A binder for this site on a DUF2493 domain-containing protein has to handle two kinds of chemistry at once. The surface is mostly helical, and it sets nonpolar and aromatic side chains, which favor burial, close to arginines, which need water or polar partners. Target and binder are modeled together, so every structure and binding outcome here is a prediction, not a measurement.

Target sequence: MTGPYRVLVTGSRDWPASNVVWAALNNARDEALITGRSLVVVHGVCPTGADAQARDWCLTANGFVNGVTEEHHPANWRINGRRAGFIRNAHMVYLGADLCLAFIRNGSRGASHTAGLAEQAGIPVRRWTT

Starting binder, a 92-residue minibinder: SEEEKTLEKIMKKMKEAAKKGDKEKVEDLLGEYLEYTVDFEYTIKEIKKLLKELKAEGNPKQKEIIKILEEALEEVKKINRLLKEKKKKRKQ

Structure prediction before any mutation:
Amino acid sequence: MTGPYRVLVTGSRDWPASNVVWAALNNARDEALITGRSLVVVHGVCPTGADAQARDWCLTANGFVNGVTEEHHPANWRINGRRAGFIRNAHMVYLGADLCLAFIRNGSRGASHTAGLAEQAGIPVRRWTT
Amino acid sequence: SEEEKTLEKIMKKMKEAAKKGDKEKVEDLLGEYLEYTVDFEYTIKEIKKLLKELKAEGNPKQKEIIKILEEALEEVKKINRLLKEKKKKRKQ
Repeated sequence: MTGPYRVLVTGSRDWPASNVVWAALNNARDEALITGRSLVVVHGVCPTGADAQARDWCLTANGFVNGVTEEHHPANWRINGRRAGFIRNAHMVYLGADLCLAFIRNGSRGASHTAGLAEQAGIPVRRWTT
Repeated sequence: SEEEKTLEKIMKKMKEAAKKGDKEKVEDLLGEYLEYTVDFEYTIKEIKKLLKELKAEGNPKQKEIIKILEEALEEVKKINRLLKEKKKKRKQ
């Protein structure tokens, strides 16, 4: 075992279907359990959409007691200015993940930057679109 | 593609703002560009091209803009290198 099973969550701030996010996270938790690993949910701490729904999943269910933790990566606008989003997304991908879950609303123009970077880094990406 | 059109449009606006010395608009457009692009090799080339043009003009109003672009270029190069190294290790 090489440490926690790391799942990077990214998606639209207006992603509507929390049940889809929760189902995907339930599956990721099962995958972590099969390998005997705890689960870390990595996200950018957006107050709405997929990030918020993933946080709700971590808080309301088995997550906070039974080996699910969050890893938060808010953008530091004060230090990095207008580049903060880019730097935060690249940093999350650099730290690595076993899986990226991407929840993208309204097509390619709304595509999550983090999912694109994850693909280029060779991280498996599972996408949901509306 | 629509992504390529968007990047070209943002860069065109950024060049216009940079030539006018509009630092705040360059910062806004650079942030937008960077959160949209995933092709860092292309991004590095485009930022270098703009830097070359601005430095050749020698306009003092562009001094802080050149600094902003140089800092962004170095950050993009650093991230590009780190992600490539991580990808190689992952395949091994």

The binder meets the target through helix 2, the following loop, the start of helix 3, and helix 4. Each variant is built on the best design so far, called the parent, and is compared with it.

## Variant 1: I68D

Binder I68, in helix 4, only grazes target R83. With aspartate here, predicted binding is weaker, and the substitution is dropped. The model finds no reliable placement for the binder, so contacts cannot explain the result. One possibility is that isoleucine supports the binder's own fold, which a short, charged side chain would do poorly.

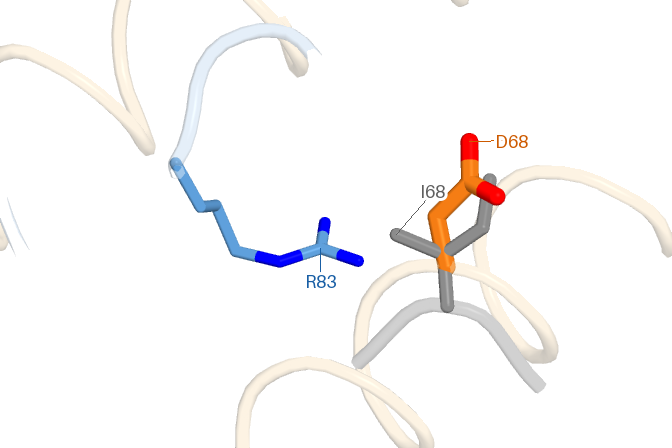
I68D beside target R83, with the old side chain gray, the new one orange and target residues blue. Here and below, any dashes link polar atoms that lie close in one sampled model; the description keeps to bonds found in a majority of the models.

## Variant 2: E27Y/V38D/I79L

Binder E27 in helix 2 brushes target R82. Loop residue V38 lies against target G116, L117 and Q120, and I79 in helix 4 covers target F86 and A90. The variant comes out far behind in the prediction, and the parent stays. Its pose is too uncertain to read. Burying an aspartate against a largely nonpolar patch could be costly, but the other substitutions may also contribute.

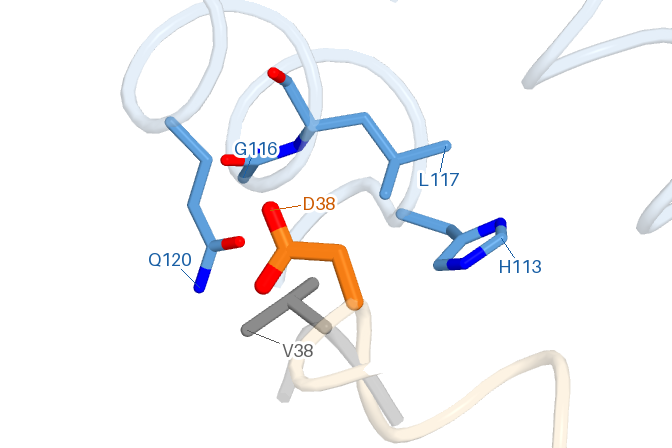
V38D, overlaid on the parent's pose, with target H113, G116, L117 and Q120.

## Variant 3: V38H/L82Q/K86I

Besides its nonpolar contacts, binder V38 forms a backbone hydrogen bond to target Q120. In helix 4, L82 and K86 both rest on target Y94, and K86 hydrogen-bonds to its backbone. Predicted binding is improved, and this variant becomes the parent.

H38 keeps the bond to Q120 and lies against target H113 and G116. Q82 stays on Y94, while I86 gives up the hydrogen bond and spans Y94 and target A121. Binder E85 gains a hydrogen bond to Y94, although L83 leaves that ring and K87 loses its bond to the Q120 backbone. Better nonpolar coverage by I86 may help, but no substitution can be credited alone.

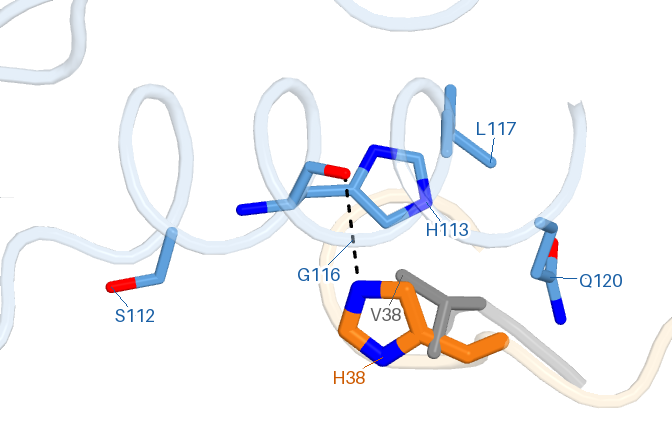
V38H with target S112, H113, G116, L117 and Q120.

## Variant 4: E27D

Binder E27 makes only marginal contact with target R82. Shortening it to aspartate leaves predicted binding essentially unchanged, so glutamate is retained. D27 sits against R82 and forms a salt bridge with target R83. The new ion pair may gain little because both partners must give up favorable contact with water.

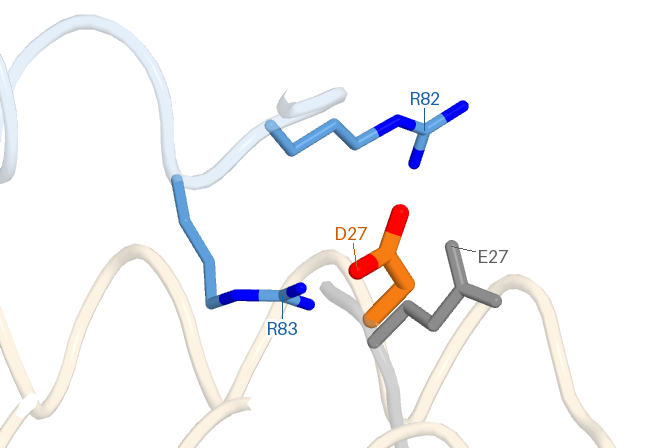
E27D with target R82 and R83.

## Variant 5: L30W

Binder L30, in helix 2, is just within reach of target R83. Tryptophan is expected to reduce affinity and is not adopted. The large ring still only skims R83. Elsewhere, binder E35 gains contact with target R109 and F40 with target Q120, while E75 loses target I87. The extra bulk may shift the helices without adding useful coverage of its own.

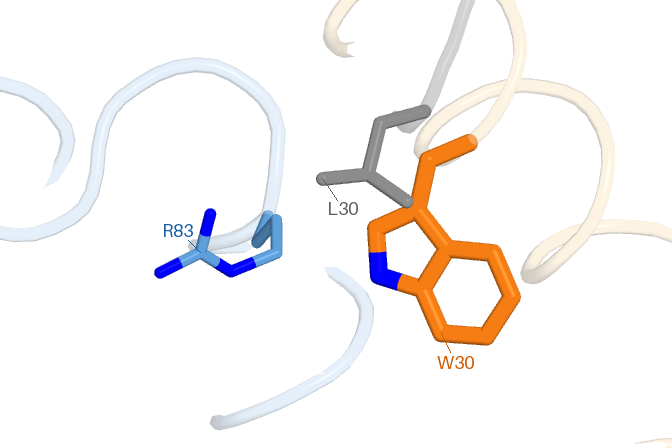
L30W beside target R83.

## Variant 6: L34S

Binder L34 in helix 2 nestles against target R83 and F86, and its backbone hydrogen-bonds to target H113. Predicted binding is much weaker with serine, and leucine stays. S34 still touches F86 but loses both R83 and the hydrogen bond. A small polar side chain probably cannot replace leucine's coverage of the aromatic ring and the arginine's hydrocarbon stem.

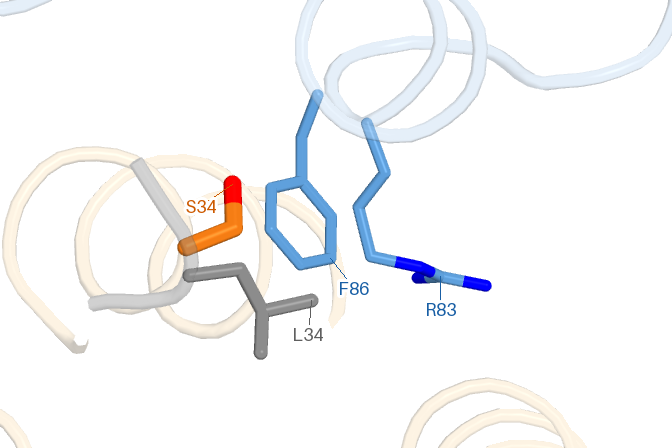
L34S with target R83 and F86.

## Variant 7: L83F

In the parent, binder L83 of helix 4 contacts target V93. Phenylalanine is computed to be highly favorable and is carried forward. F83 reaches both V93 and target L117, and binder H38 also picks up L117. The larger ring likely fills nonpolar space that leucine leaves open. The gain comes even though binder K87 loses contact with target A121 and binder R90 loses hydrogen bonds to the backbone of target A97 and G122.

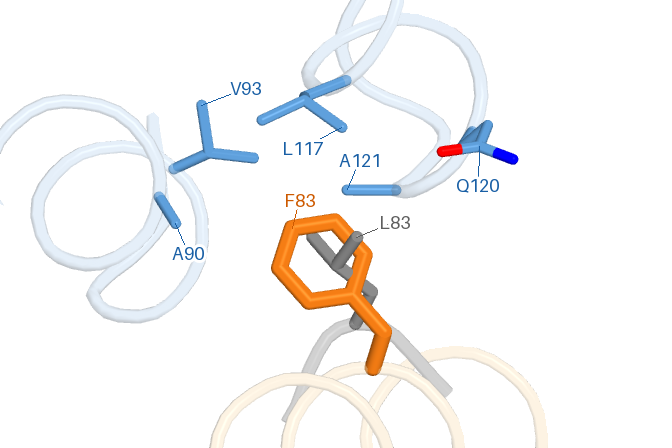
L83F with target A90, V93, L117, Q120 and A121.

## Variant 8: R90Y

Binder R90, near the end of helix 4, lies over target A121 and G122. Tyrosine comes out behind in the prediction and is set aside. Y90 keeps both contacts and adds a hydrogen bond to the A121 backbone, so the contacts do not account for the loss. A flexible, charged side chain may simply suit this edge better than a rigid ring.

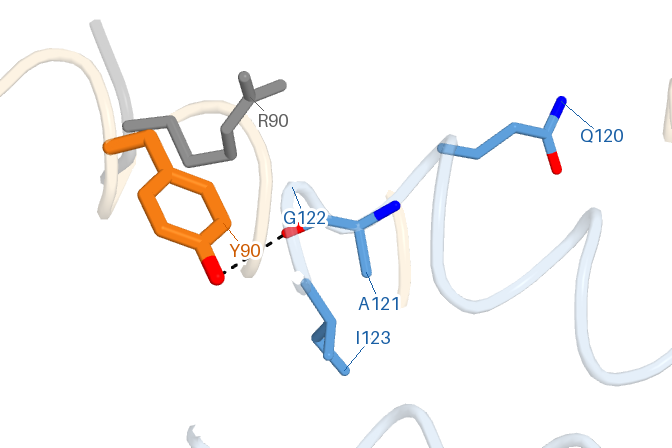
R90Y with target Q120, A121, G122 and I123.

## Variant 9: E32D/E35M/R90Y

In helix 2, binder E32 leans on target R109 and E35 forms a salt bridge with target R82. Binder R90 again starts on target A121 and G122. Predicted binding is sharply reduced, and none of these substitutions is kept.

D32 has no lasting target contact, and Y90 only brushes A121. M35 trades the salt bridge for contacts with target G85, F86, G110 and H113, while binder F83 gains target A90. R90Y is unfavorable alone in the prediction, and weakening the acidic surface that faces the arginines plausibly adds to the cost.

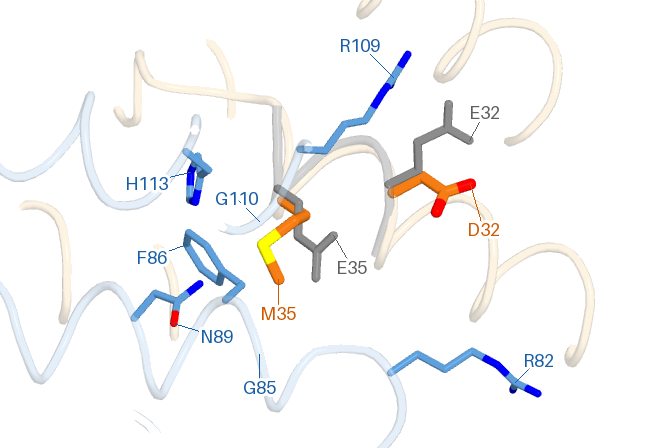
E35M and E32D with target R82, G85, F86, N89, R109, G110 and H113.

## Variant 10: E32Y/E71D/A72D

Binder E32 touches target R109. In helix 4, E71 forms a salt bridge with target R83, and A72 sits against that same arginine. The combination is computed to be strongly unfavorable, leaving the parent in place.

Y32 stays on R109. D72 makes a new salt bridge with R83, but D71 loses steady contact, and binder E75 and L30 lose their salt bridge and contact with R83, respectively. New contacts from binder D28 to target R82 and E35 to target F86 do not compensate. The arrangement around R83 seems disrupted, though the individual effects cannot be separated.

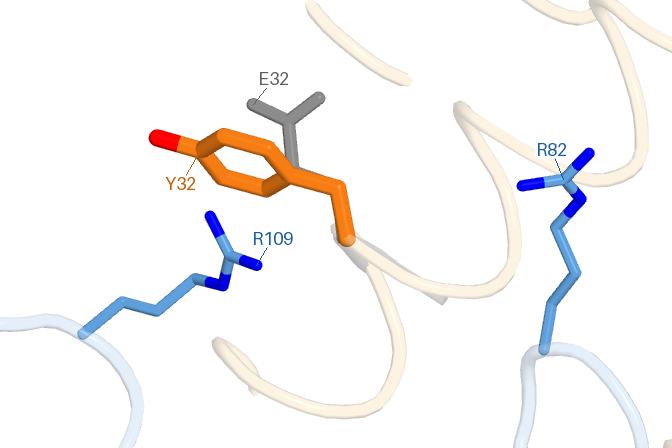
E32Y with target R82 and R109.

## Variant 11: A72R

This substitution alters only binder A72, the small neighbor of target R83. Arginine is expected to reduce affinity greatly, so alanine remains. R72 puts a positive charge beside R83. Binder E27 gains a salt bridge to R83, but E71 loses its own, L30 loses contact with R83, and E32 leaves target R109. Repulsion probably contributes. Since the variant carrying aspartate here also fares poorly, the position may favor a small, uncharged residue.

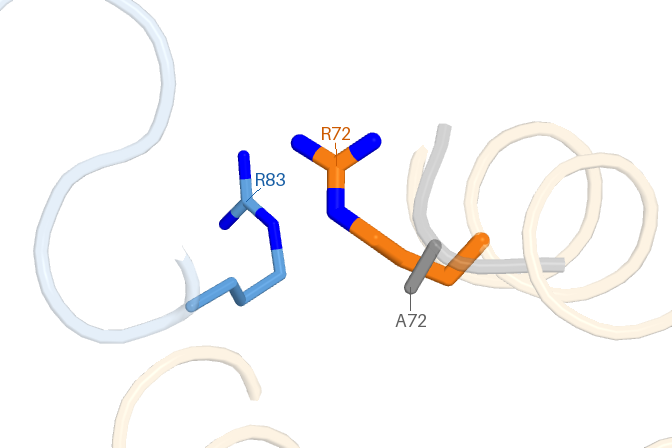
A72R beside target R83.

## Variant 12: K87E

Binder K87 in helix 4 has only a glancing contact with target Q120. Reversing its charge leaves predicted binding about the same, and the parent is retained. E87 makes no persistent target contact, which suggests that the lysine contributes little in this parent.

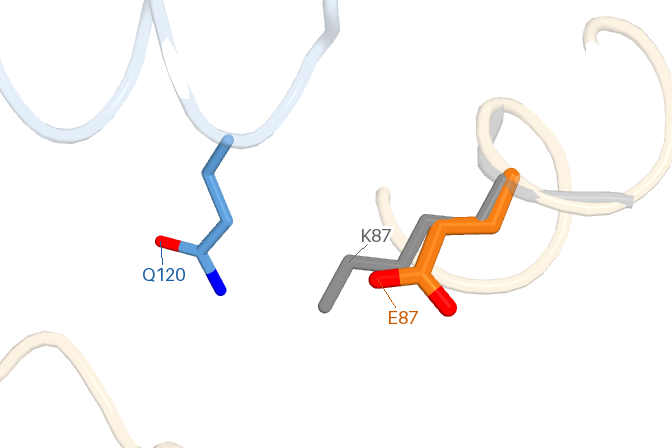
K87E beside target Q120.

## Variant 13: K87Q

The same binder lysine, at the fringe of target Q120, now becomes a neutral amide. The variant comes out level in the prediction and is not taken up. Q87 hydrogen-bonds to the Q120 backbone, but this bond may merely replace one with water. Positive, negative and neutral polar side chains all appear tolerated here.

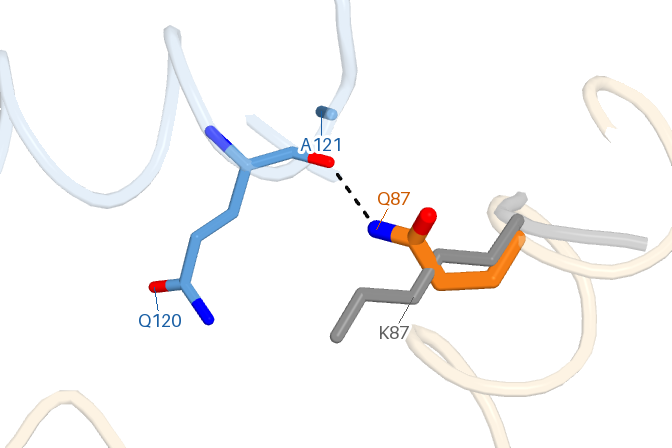
K87Q with target Q120 and A121.

## Variant 14: G31V

Binder G31, in helix 2, has no side chain and scarcely meets target R82. With valine, predicted binding is stronger, and the variant becomes the new parent.

V31 fits against both R82 and target R83. Binder E24 gains a salt bridge and a backbone hydrogen bond to R82, and E27 settles against it, while H38 loses a hydrogen bond to the backbone of target H113. Valine probably fills a gap along the arginine stems, and replacing a flexible glycine may also steady the helix.

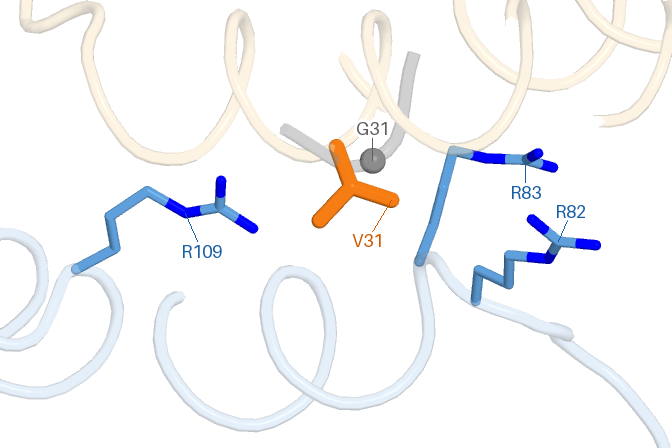
G31V with target R82, R83 and R109.

## Variant 15: L34G/H38F/E85D

Binder L34 covers target R83 and F86, H38 lies on target H113 and G116, and E85 hydrogen-bonds to target Y94. Predicted binding is reduced, and the parent stands.

G34 keeps only the backbone hydrogen bond to H113, and the shorter D85 hardly reaches Y94. F38 retains histidine's contacts and adds side-chain contact with target L117 and Q120. Binder F40 loses target F86, and binder R90 loses target G122. Removing leucine is a likely cost, as with L34S, but the effect of F38 alone is unknown.

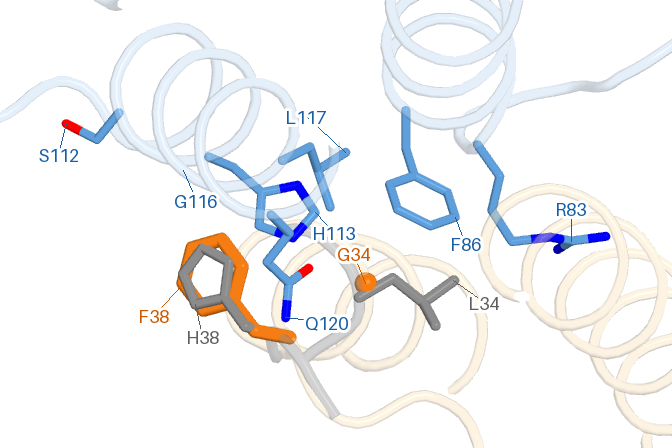
H38F and L34G with target R83, F86, S112, H113, G116, L117 and Q120.

## Variant 16: F40I

Binder F40, in helix 3, bridges target F86 and L117. Isoleucine falls far behind in the prediction and is discarded. I40 loses both partners and only grazes target Q120. The adjoining binder loop also loosens: T37 loses its backbone hydrogen bond to target H113, and H38 leaves H113 and G116. The ring's reach and flat shape, beyond its nonpolar character, seem to anchor this region.

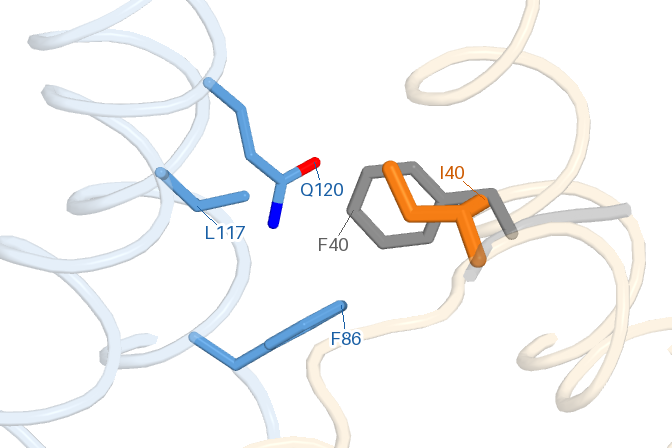
F40I with target F86, L117 and Q120.

## Variant 17: E35D/E71G/F83I

In this parent, binder E35 forms a salt bridge with target R109, E71 forms one with target R83, and F83 spans target V93 and L117. Predicted binding is far weaker, so the parent is kept.

D35 touches R109 without the salt bridge, and G71 is almost out of contact with R83. I83 keeps V93 but exchanges L117 for target Q120 and A121. Binder H38 loses target H113, while binder R90 leaves A121 and regains hydrogen bonds to the backbone of target A97 and G122. The lost ion pairs and the lost ring could each contribute.

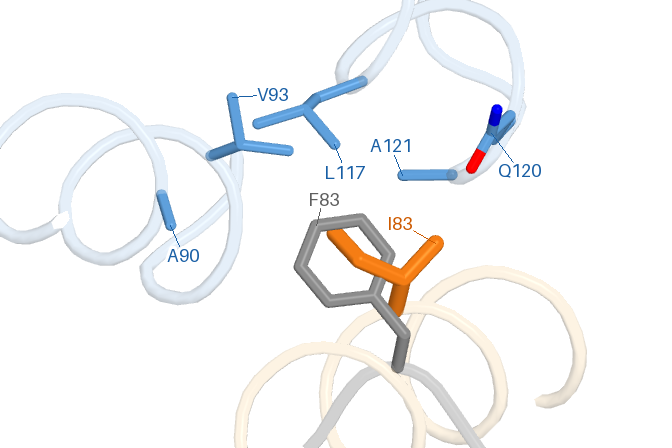
F83I with target A90, V93, L117, Q120 and A121.

## What the predictions favor

The best design overall is variant 14, which carries G31V/V38H/L82Q/L83F/K86I. Its modeled interface is confident, and its predicted binding is much stronger than that of the starting binder.

Final binder: SEEEKTLEKIMKKMKEAAKKGDKEKVEDLLVEYLEYTHDFEYTIKEIKKLLKELKAEGNPKQKEIIKILEEALEEVKKINRQFKEIKKKRKQ

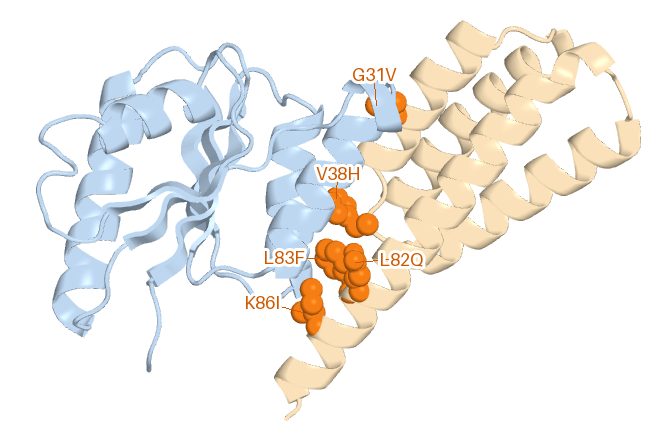
The final complex, with the target pale blue, the binder pale orange and side chains that differ from the start as orange spheres.

The predictions favor filling the target's nonpolar patch with well-fitted side chains: leucine at binder position 34 against R83 and F86, phenylalanine at 40 across F86 and L117, and phenylalanine at 83 across V93 and L117. Binder I79 adds coverage of target F86 and A90. Binder H38, Q82 and I86 are supported only as a set, with the loop against target H113 and G116 and helix 4 against target Y94.

Around target R82, R83 and R109, the favored pattern is compact nonpolar residues, binder V31 and A72, surrounded by acids such as binder E24, D28, E35, E71 and E75. Variants that shorten the glutamates at 35 or 71 lose predicted affinity, though always alongside other substitutions. Binder position 87 accepts varied polar residues, and 27 accepts either acid.

The models argue against shrinking binder L34, removing the ring at 40, placing charge at 68 or 72, or introducing tryptophan at 30 or tyrosine at 90. An added hydrogen bond or salt bridge at the rim brings no predicted gain by itself, whereas closer nonpolar fit accompanies the clearest improvements.